Mutating a minibinder against a calponin-homology domain of Filamin-C

The target was a calponin-homology domain of rat Filamin-C, an actin-crosslinking protein of muscle.

Target sequence: QTPKQRLLGWIQNKVPQLPITNFNRDWQDGKALGALVDNCAPGLCPDWEAWDPNQPVQNAREAMQQADDWLGVPQVIAPEEIVDPNVDEHSVMTYLSQFPKAKL

Starting binder sequence: HLSKEEQLAEHLAELRRRRDAFVAVEREQIRELREAKARVAESRELSEAEKERERRRIKGKADAIIAPHEKADREDERELEEFERRLAAQ

Predicted structure:
């Protein structure tokens, strides 16, 4: 099992509400980030299901800020980068790989 | 006779049910701490030293909620993995 497959498996266990199979398209509305953050600690992004998918930078910014503030996940990429359809998949993986390693 | 897939789905549903009431309490507690942090940041009455002390206090309370939640998630993951292994051995 590759590192990519292990990370996707971990994410899918954390976010059973959404099908997450990649590190680009499935993250581009910012709502999967909100879901991940809230499922790591319920209440950090309590309204993520109601977030507007047409506000992807706002959604990503909120989720990434809460993960930084409360879960110690460093914002190694910008919210504008993670929602960009041309984003480097490895940059997204680098950021998301911080979540299984986060200390409380 | 439930299929292996149906047995897994039922087990996942049971894990979720056990967590729902617990998660609701945590969600409210974390919301209150987020609001408290915002009030500290916006205070005109607290010195910077007092704000820093309050931020640390609030973070400590949040850590006491979040760490057990993450531990419970890891335990659920292990329980699910064990259940899947038992189904594969049938």
């Amino acid at each position: 099992q590759t590192p990519k497959q292990r990370l996707l498996g971990w994410i899918q266990n954390k976010v059973p509400q959404l099908p997450i199979t990649n590190f680009n398209r499935d993250w581009q509305d910012g709502k999967a980030l909100g879901a991940l953050v809230d499922n790591c600690a319920p209440g950090l992004c309590p309204d993520w299901e109601a977030w507007d998918p047409n506000q992807p930078v706002q959604n990503a910014r909120e989720a990434m800020q809460q993960a930084d503030d409360w879960l110690g996940v460093p914002q190694v990429i910008a919210p504008e980068e993670i929602v960009d359809p041309n984003v480097d998949e490895h940059s997204v993986m680098t950021y998301l790989s911080q979540f299984p390693k986060a200390k409380l | 006779h439930l299929s292996k897939e149906e047995q897994l789905a039922e087990h996942l549903a049971e894990l979720r049910r056990r967590r729902d009431a617990f998660v609701a309490v945590e969600r409210e507690q974390i919301r209150e701490l987020r609001e408290a942090k915002a009030r500290v940041a916006e205070s005109r009455e607290l010195s910077e030293a007092e704000k820093e002390r309050e931020r640390r206090r609030i973070k400590g309370k949040a850590d006491a909620i979040i760490a057990p939640h993450e531990k419970a998630d890891r335990e659920d993951e292990r329980e699910l993995e064990e259940f899947e292994r038992r189904l594969a051995a049938q």

The site centred on the target's A41–L44 loop and its helical residues W70 and L71, a largely nonpolar surface bordered by charged side chains. The 90-residue minibinder met it with two helices. All structures and binding effects described here came from computation rather than experiment. Below, target residues are labelled as such, and all others belong to the binder. Each trial mutated the template, meaning the best design so far.

Trial 1 combined R27Y, E70D and E77K, and computed binding went down sharply. R27, in the first helix, had rested on target P42, while the two second-helix glutamates made little contact. The variant could not be placed reliably on the target, so the cause remained unclear.

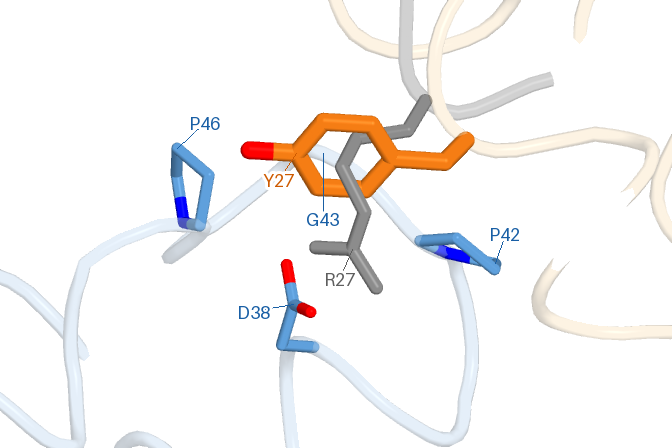
R27Y is shown with the old side chain in gray, the new one in orange and target D38, P42, G43 and P46 in blue. Dashes in these pictures mark polar contacts in a single prediction; the text goes by what most predictions agree on, which may be fewer bonds.

Trial 2, E26D with L33V, was predicted to be strongly deleterious. In the first helix, E26 had only grazed target P42, and L33 target W70. Both side chains were shortened and no dependable complex emerged, a result that such marginal contacts did not explain.

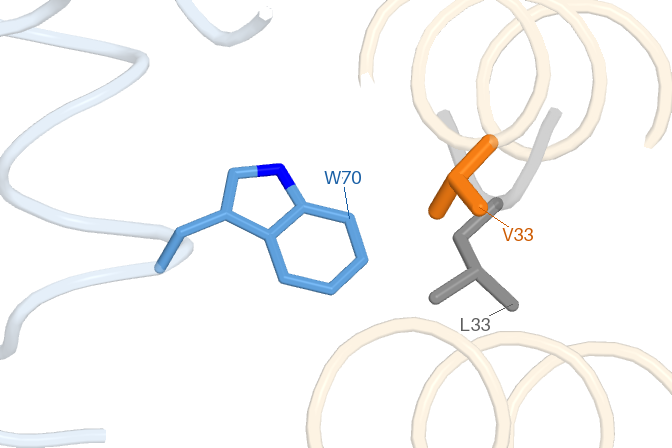
L33V is shown beside target W70.

Trial 3 introduced K37H, and predicted affinity was higher. The first-helix lysine had formed a salt bridge with target D69 and lain against target W70, whereas histidine kept only the tryptophan contact. Elsewhere, E77 gained a hydrogen bond to target W10, and H69 lost one to the backbone of target N39. This exchange offered no clear reason for the gain. K37H entered the template.

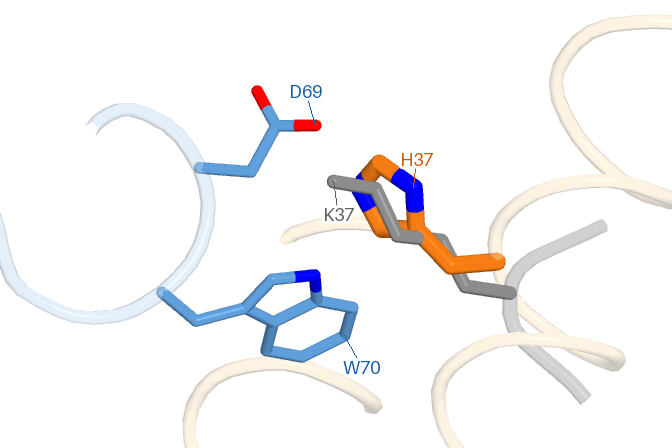
K37H is shown with target D69 and W70.

In trial 4, E26P was predicted to destabilize the complex severely. The glutamate had merely brushed target P42, yet the variant had no credible binding mode. Proline lacks the backbone NH that helices use for hydrogen bonding, so it may have distorted the first helix beside the interface.

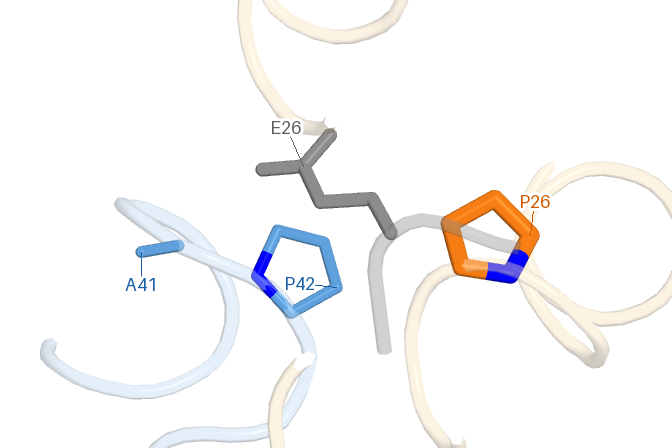
E26P is shown near target A41 and P42.

Trial 5 made R16L, R34Y and E77Q, giving much lower predicted affinity. From the first helix, R34 had hydrogen-bonded to the target's G43 backbone and Q66, paired with target E62, and packed against target L44 and W70. Tyrosine cannot reproduce that mix of reach, charge and hydrogen bonding. However, R16 had touched target P16 and E77 had bonded to target W10, and without a reliable model the blame could not be divided.

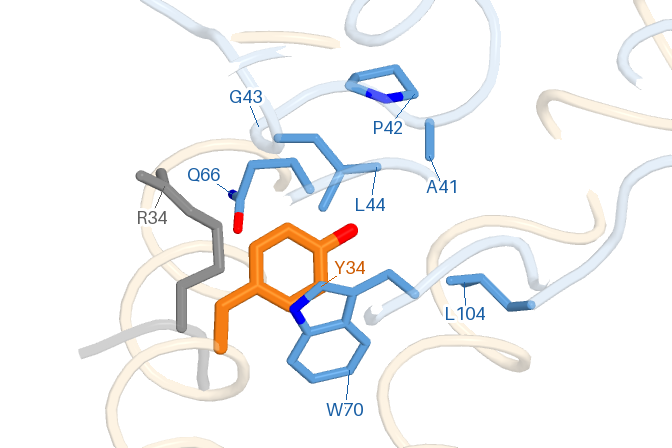
R34Y is shown with target residues including G43, L44, Q66 and W70.

Trial 6 brought together I30Y, R34Y and E70Y, which were predicted to weaken binding greatly. I30, in the first helix, had fitted against target G43 and L44, and E70 against target K101. The variant's placement was uncertain, but two bulky rings a helical turn apart could have crowded the target loop, besides removing the arginine's polar network.

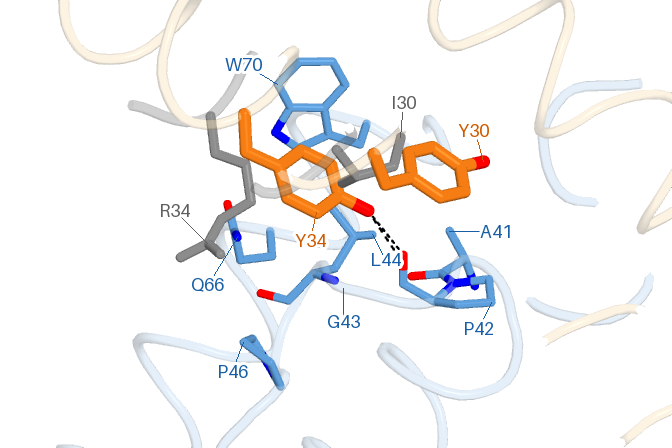
R34Y and I30Y are shown with the target's A41–L44 loop, Q66 and W70.

With H1Q, K59Y and I66F in trial 7, computed binding went down. Position 1 stayed out of contact. In the second helix, Y59 kept the lysine's contact with target W70 and added a hydrogen bond to the backbone of target D69. F66 still touched target A41 but traded target L71 for target L44 and L104. Meanwhile, I30 lost target L44 and E77 lost its bond to target W10. The larger ring at 66 may have intruded on the packing of I30.

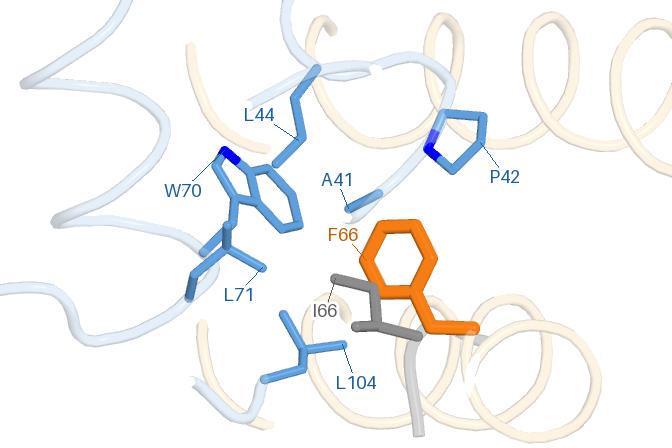
I66F is shown among target residues including A41, L44, L71 and L104.

Trial 8, comprising A21P, H37K and P68A, was predicted to strengthen binding greatly. The restored K37 regained its salt bridge with target D69 and stayed against target W70. R16 and H69 gained hydrogen bonds to the target backbone at N13 and N39, respectively, while K59 left target W70 and E77 lost its bond to target W10. Positions 21 and 68 made no lasting contact before or after, yet they were now the only differences from the start. Moving a proline from the second helix to the first may therefore have adjusted the binder's shape. This design became the template.

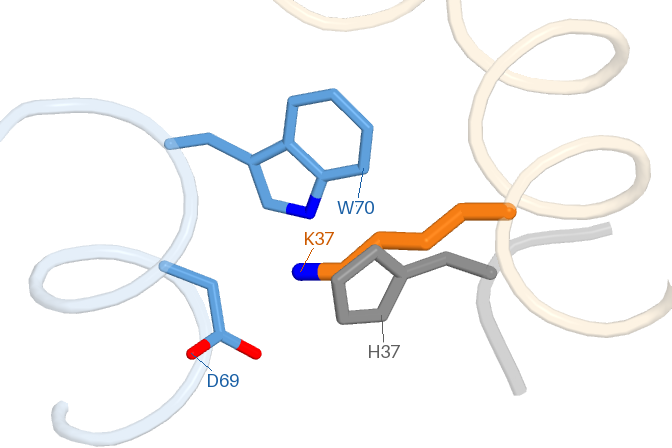
H37K is shown with target D69 and W70.

Trial 9 tested R16F, R27Y and I30M, and predicted affinity was far lower. F16 lost the backbone bond to target N13. In this template R27 formed a salt bridge with target D38, which tyrosine replaced with a hydrogen bond and broader packing. M30 kept target L44 but exchanged target G43 for target W70, which I66 no longer touched. The added packing apparently did not repay the losses.

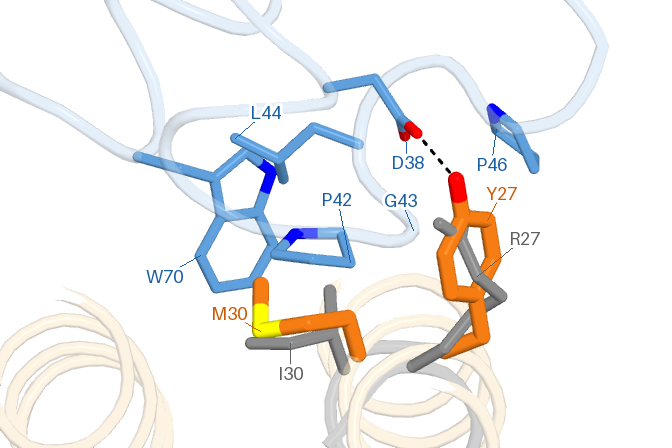
R27Y and I30M are shown with target residues including D38, P42, L44 and W70.

Trial 10, H69N alone, was predicted to be deleterious. The second-helix histidine had bonded to the backbone of target N39 and covered target P42, while asparagine scarcely reached either. I30 picked up target P42, but I66 lost target W70. A small polar side chain probably covered this part of the loop too poorly.

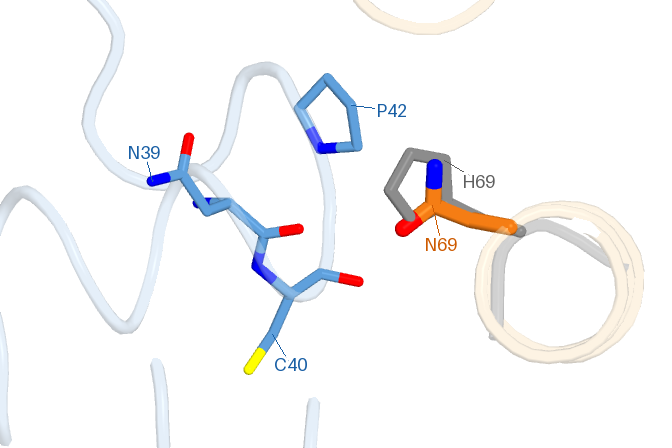
H69N is shown beside target N39, C40 and P42.

In trial 11, A62K sent computed binding steeply down. This second-helix alanine had sat directly against target W70, and the variant gave no trustworthy complex. A space suited to a methyl group probably could not hold a long, charged side chain.

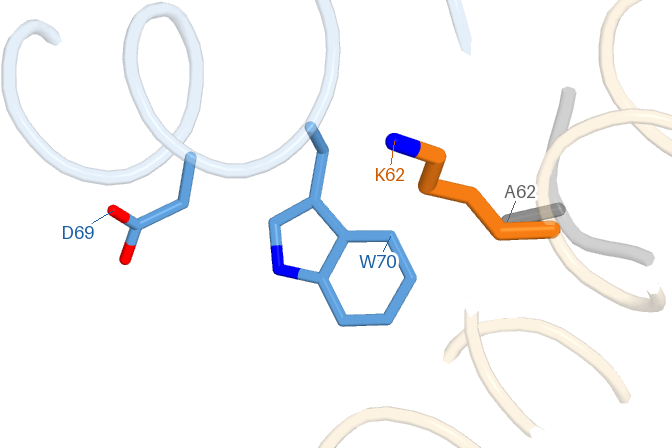
A62K is shown with target D69 and W70.

Trial 12 paired R27Q with H69F and was predicted to weaken binding. Both new residues still packed against target P42, but Q27 lacked the salt bridge to target D38 and F69 lacked the backbone bond to target N39. Losing the charge pair was a plausible cause, although neither mutation was tested alone.

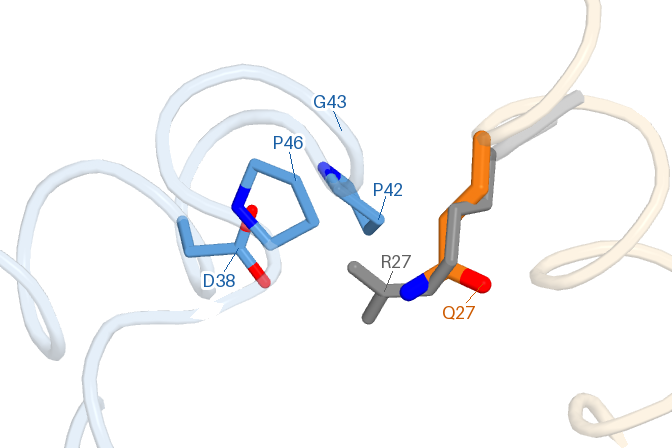
R27Q is shown with target D38, P42, G43 and P46.

In trial 13, I30L, I66L and R74Q were predicted to destabilize the complex markedly. Between them, the isoleucines had covered target A41, G43, L44, W70 and L71, whereas both leucines packed only against target A41. R34 also lost its salt bridge with target E62, and position 74 gave up a faint contact with target A102. Leucine is about as hydrophobic as isoleucine, so side-chain branching seemed to matter here.

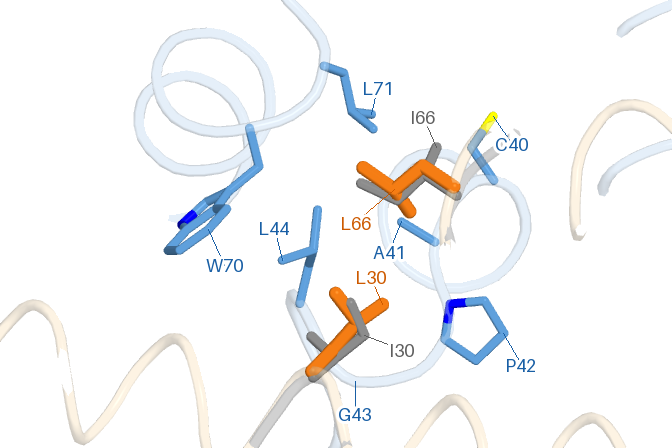
I66L and I30L are shown with the target's A41–L44 loop, W70 and L71.

Trial 14 made I30S, R34L and H69T, and computed binding fell far below the template's. All three original residues had gripped the target loop, through packing or backbone hydrogen bonds. No convincing arrangement was found for the variant, whose shorter side chains probably left the loop uncovered.

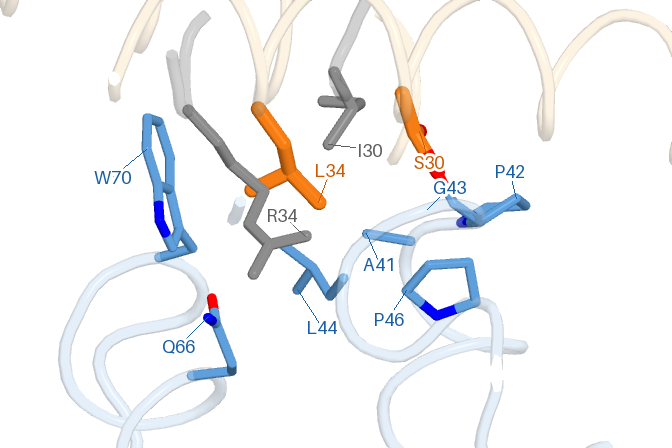
R34L and I30S are shown with the target's A41–L44 loop, Q66 and W70.

Trial 15, R16A, was predicted to be neutral, and the template was kept. Alanine removed the first helix's hydrogen bond to the backbone of target N13, and I66 lost its contact with target W70. That peripheral bond seemed to contribute little.

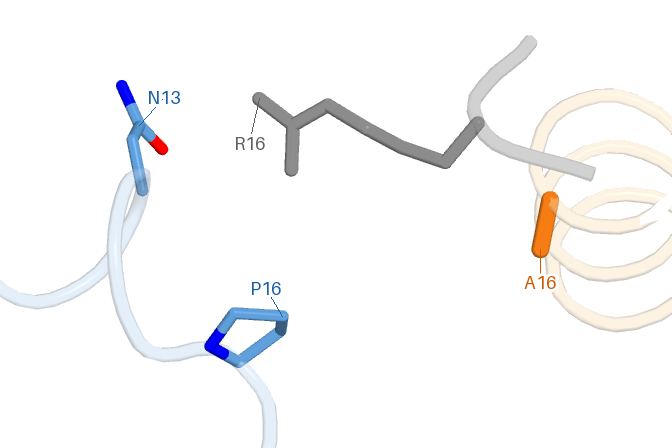
R16A is shown near target N13 and P16.

For I30E in trial 16, predicted affinity was much lower. Isoleucine had nestled against target G43 and L44, and the variant could not be positioned with confidence. Burying a carboxylate there would probably strip away its water without supplying a positive partner.

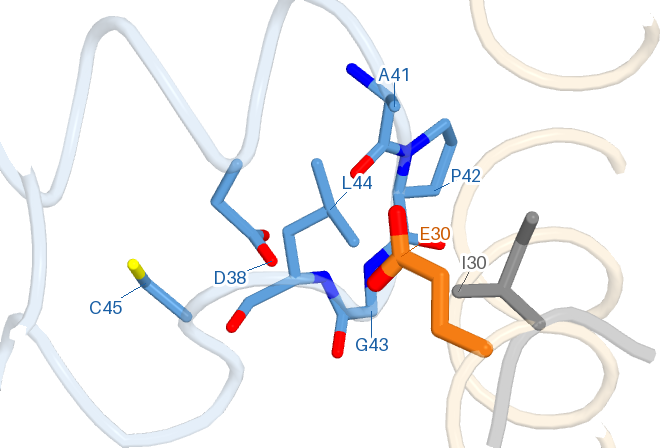
I30E is laid onto the template's pose, with target D38 and the target's A41–L44 loop.

Trial 17 combined R34L, K59N and I66F, a set predicted to be highly deleterious. K59 had hardly touched target D69, making the other two mutations likelier causes. Leucine could not supply the polar bonds of R34, and phenylalanine might have fitted poorly where I66 met target A41, W70 and L71. No reliable structure was available to check either idea.

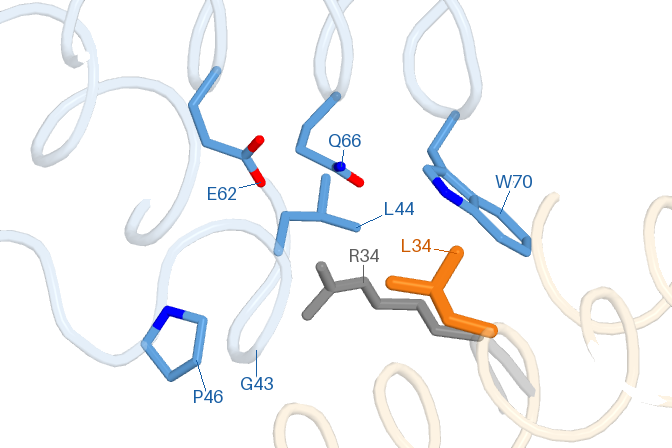
R34L is laid onto the template's pose, with target residues including G43, L44, E62 and W70.

Trial 18 introduced R16K and H69I, which were predicted to stabilize the complex. K16 kept the backbone bond to target N13 and added packing against target P16. I69 gave up the bond to target N39 but stayed on target P42, suggesting that this bond was dispensable. In addition, L12 reached target N13, and I30 extended onto target A41 and P42. Neither mutation could be credited alone, and both were carried forward.

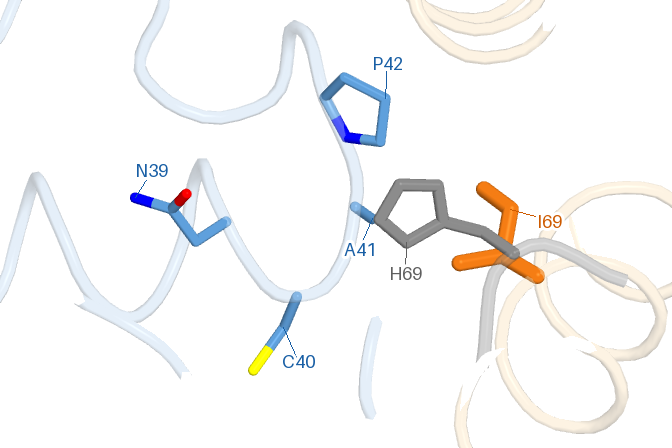
H69I is shown with target N39, C40, A41 and P42.

That design was the best overall. It carried R16K, A21P, P68A and H69I, and its predicted affinity was far higher than at the start, with a confidently modelled interface.

Final binder sequence: HLSKEEQLAEHLAELKRRRDPFVAVEREQIRELREAKARVAESRELSEAEKERERRRIKGKADAIIAAIEKADREDERELEEFERRLAAQ

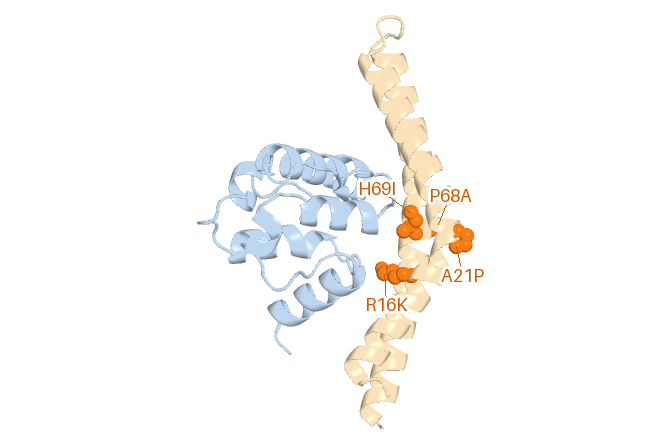
The final complex is shown with the target in pale blue, the binder in pale orange and the side chains that differ from the start as orange spheres.

The predictions favored closely fitting nonpolar side chains over the target's A41–L44 loop and W70: isoleucine at 30 and 66 and a small residue at 62, supported by V23, I58 and I69. Around that core they favored arginine at 34, for target E62, Q66 and the G43 backbone, and at 27, for target D38. The evidence for 27, 34 and 66 came only from combined mutations. K37 and D73 paired with target D69 and K14, respectively, although position 37 also accepted histidine, and position 16 tolerated alanine. The predictions disfavored charge at 30 or 62, asparagine at 69, proline at 26, and combinations that reshaped the core isoleucines or removed either arginine.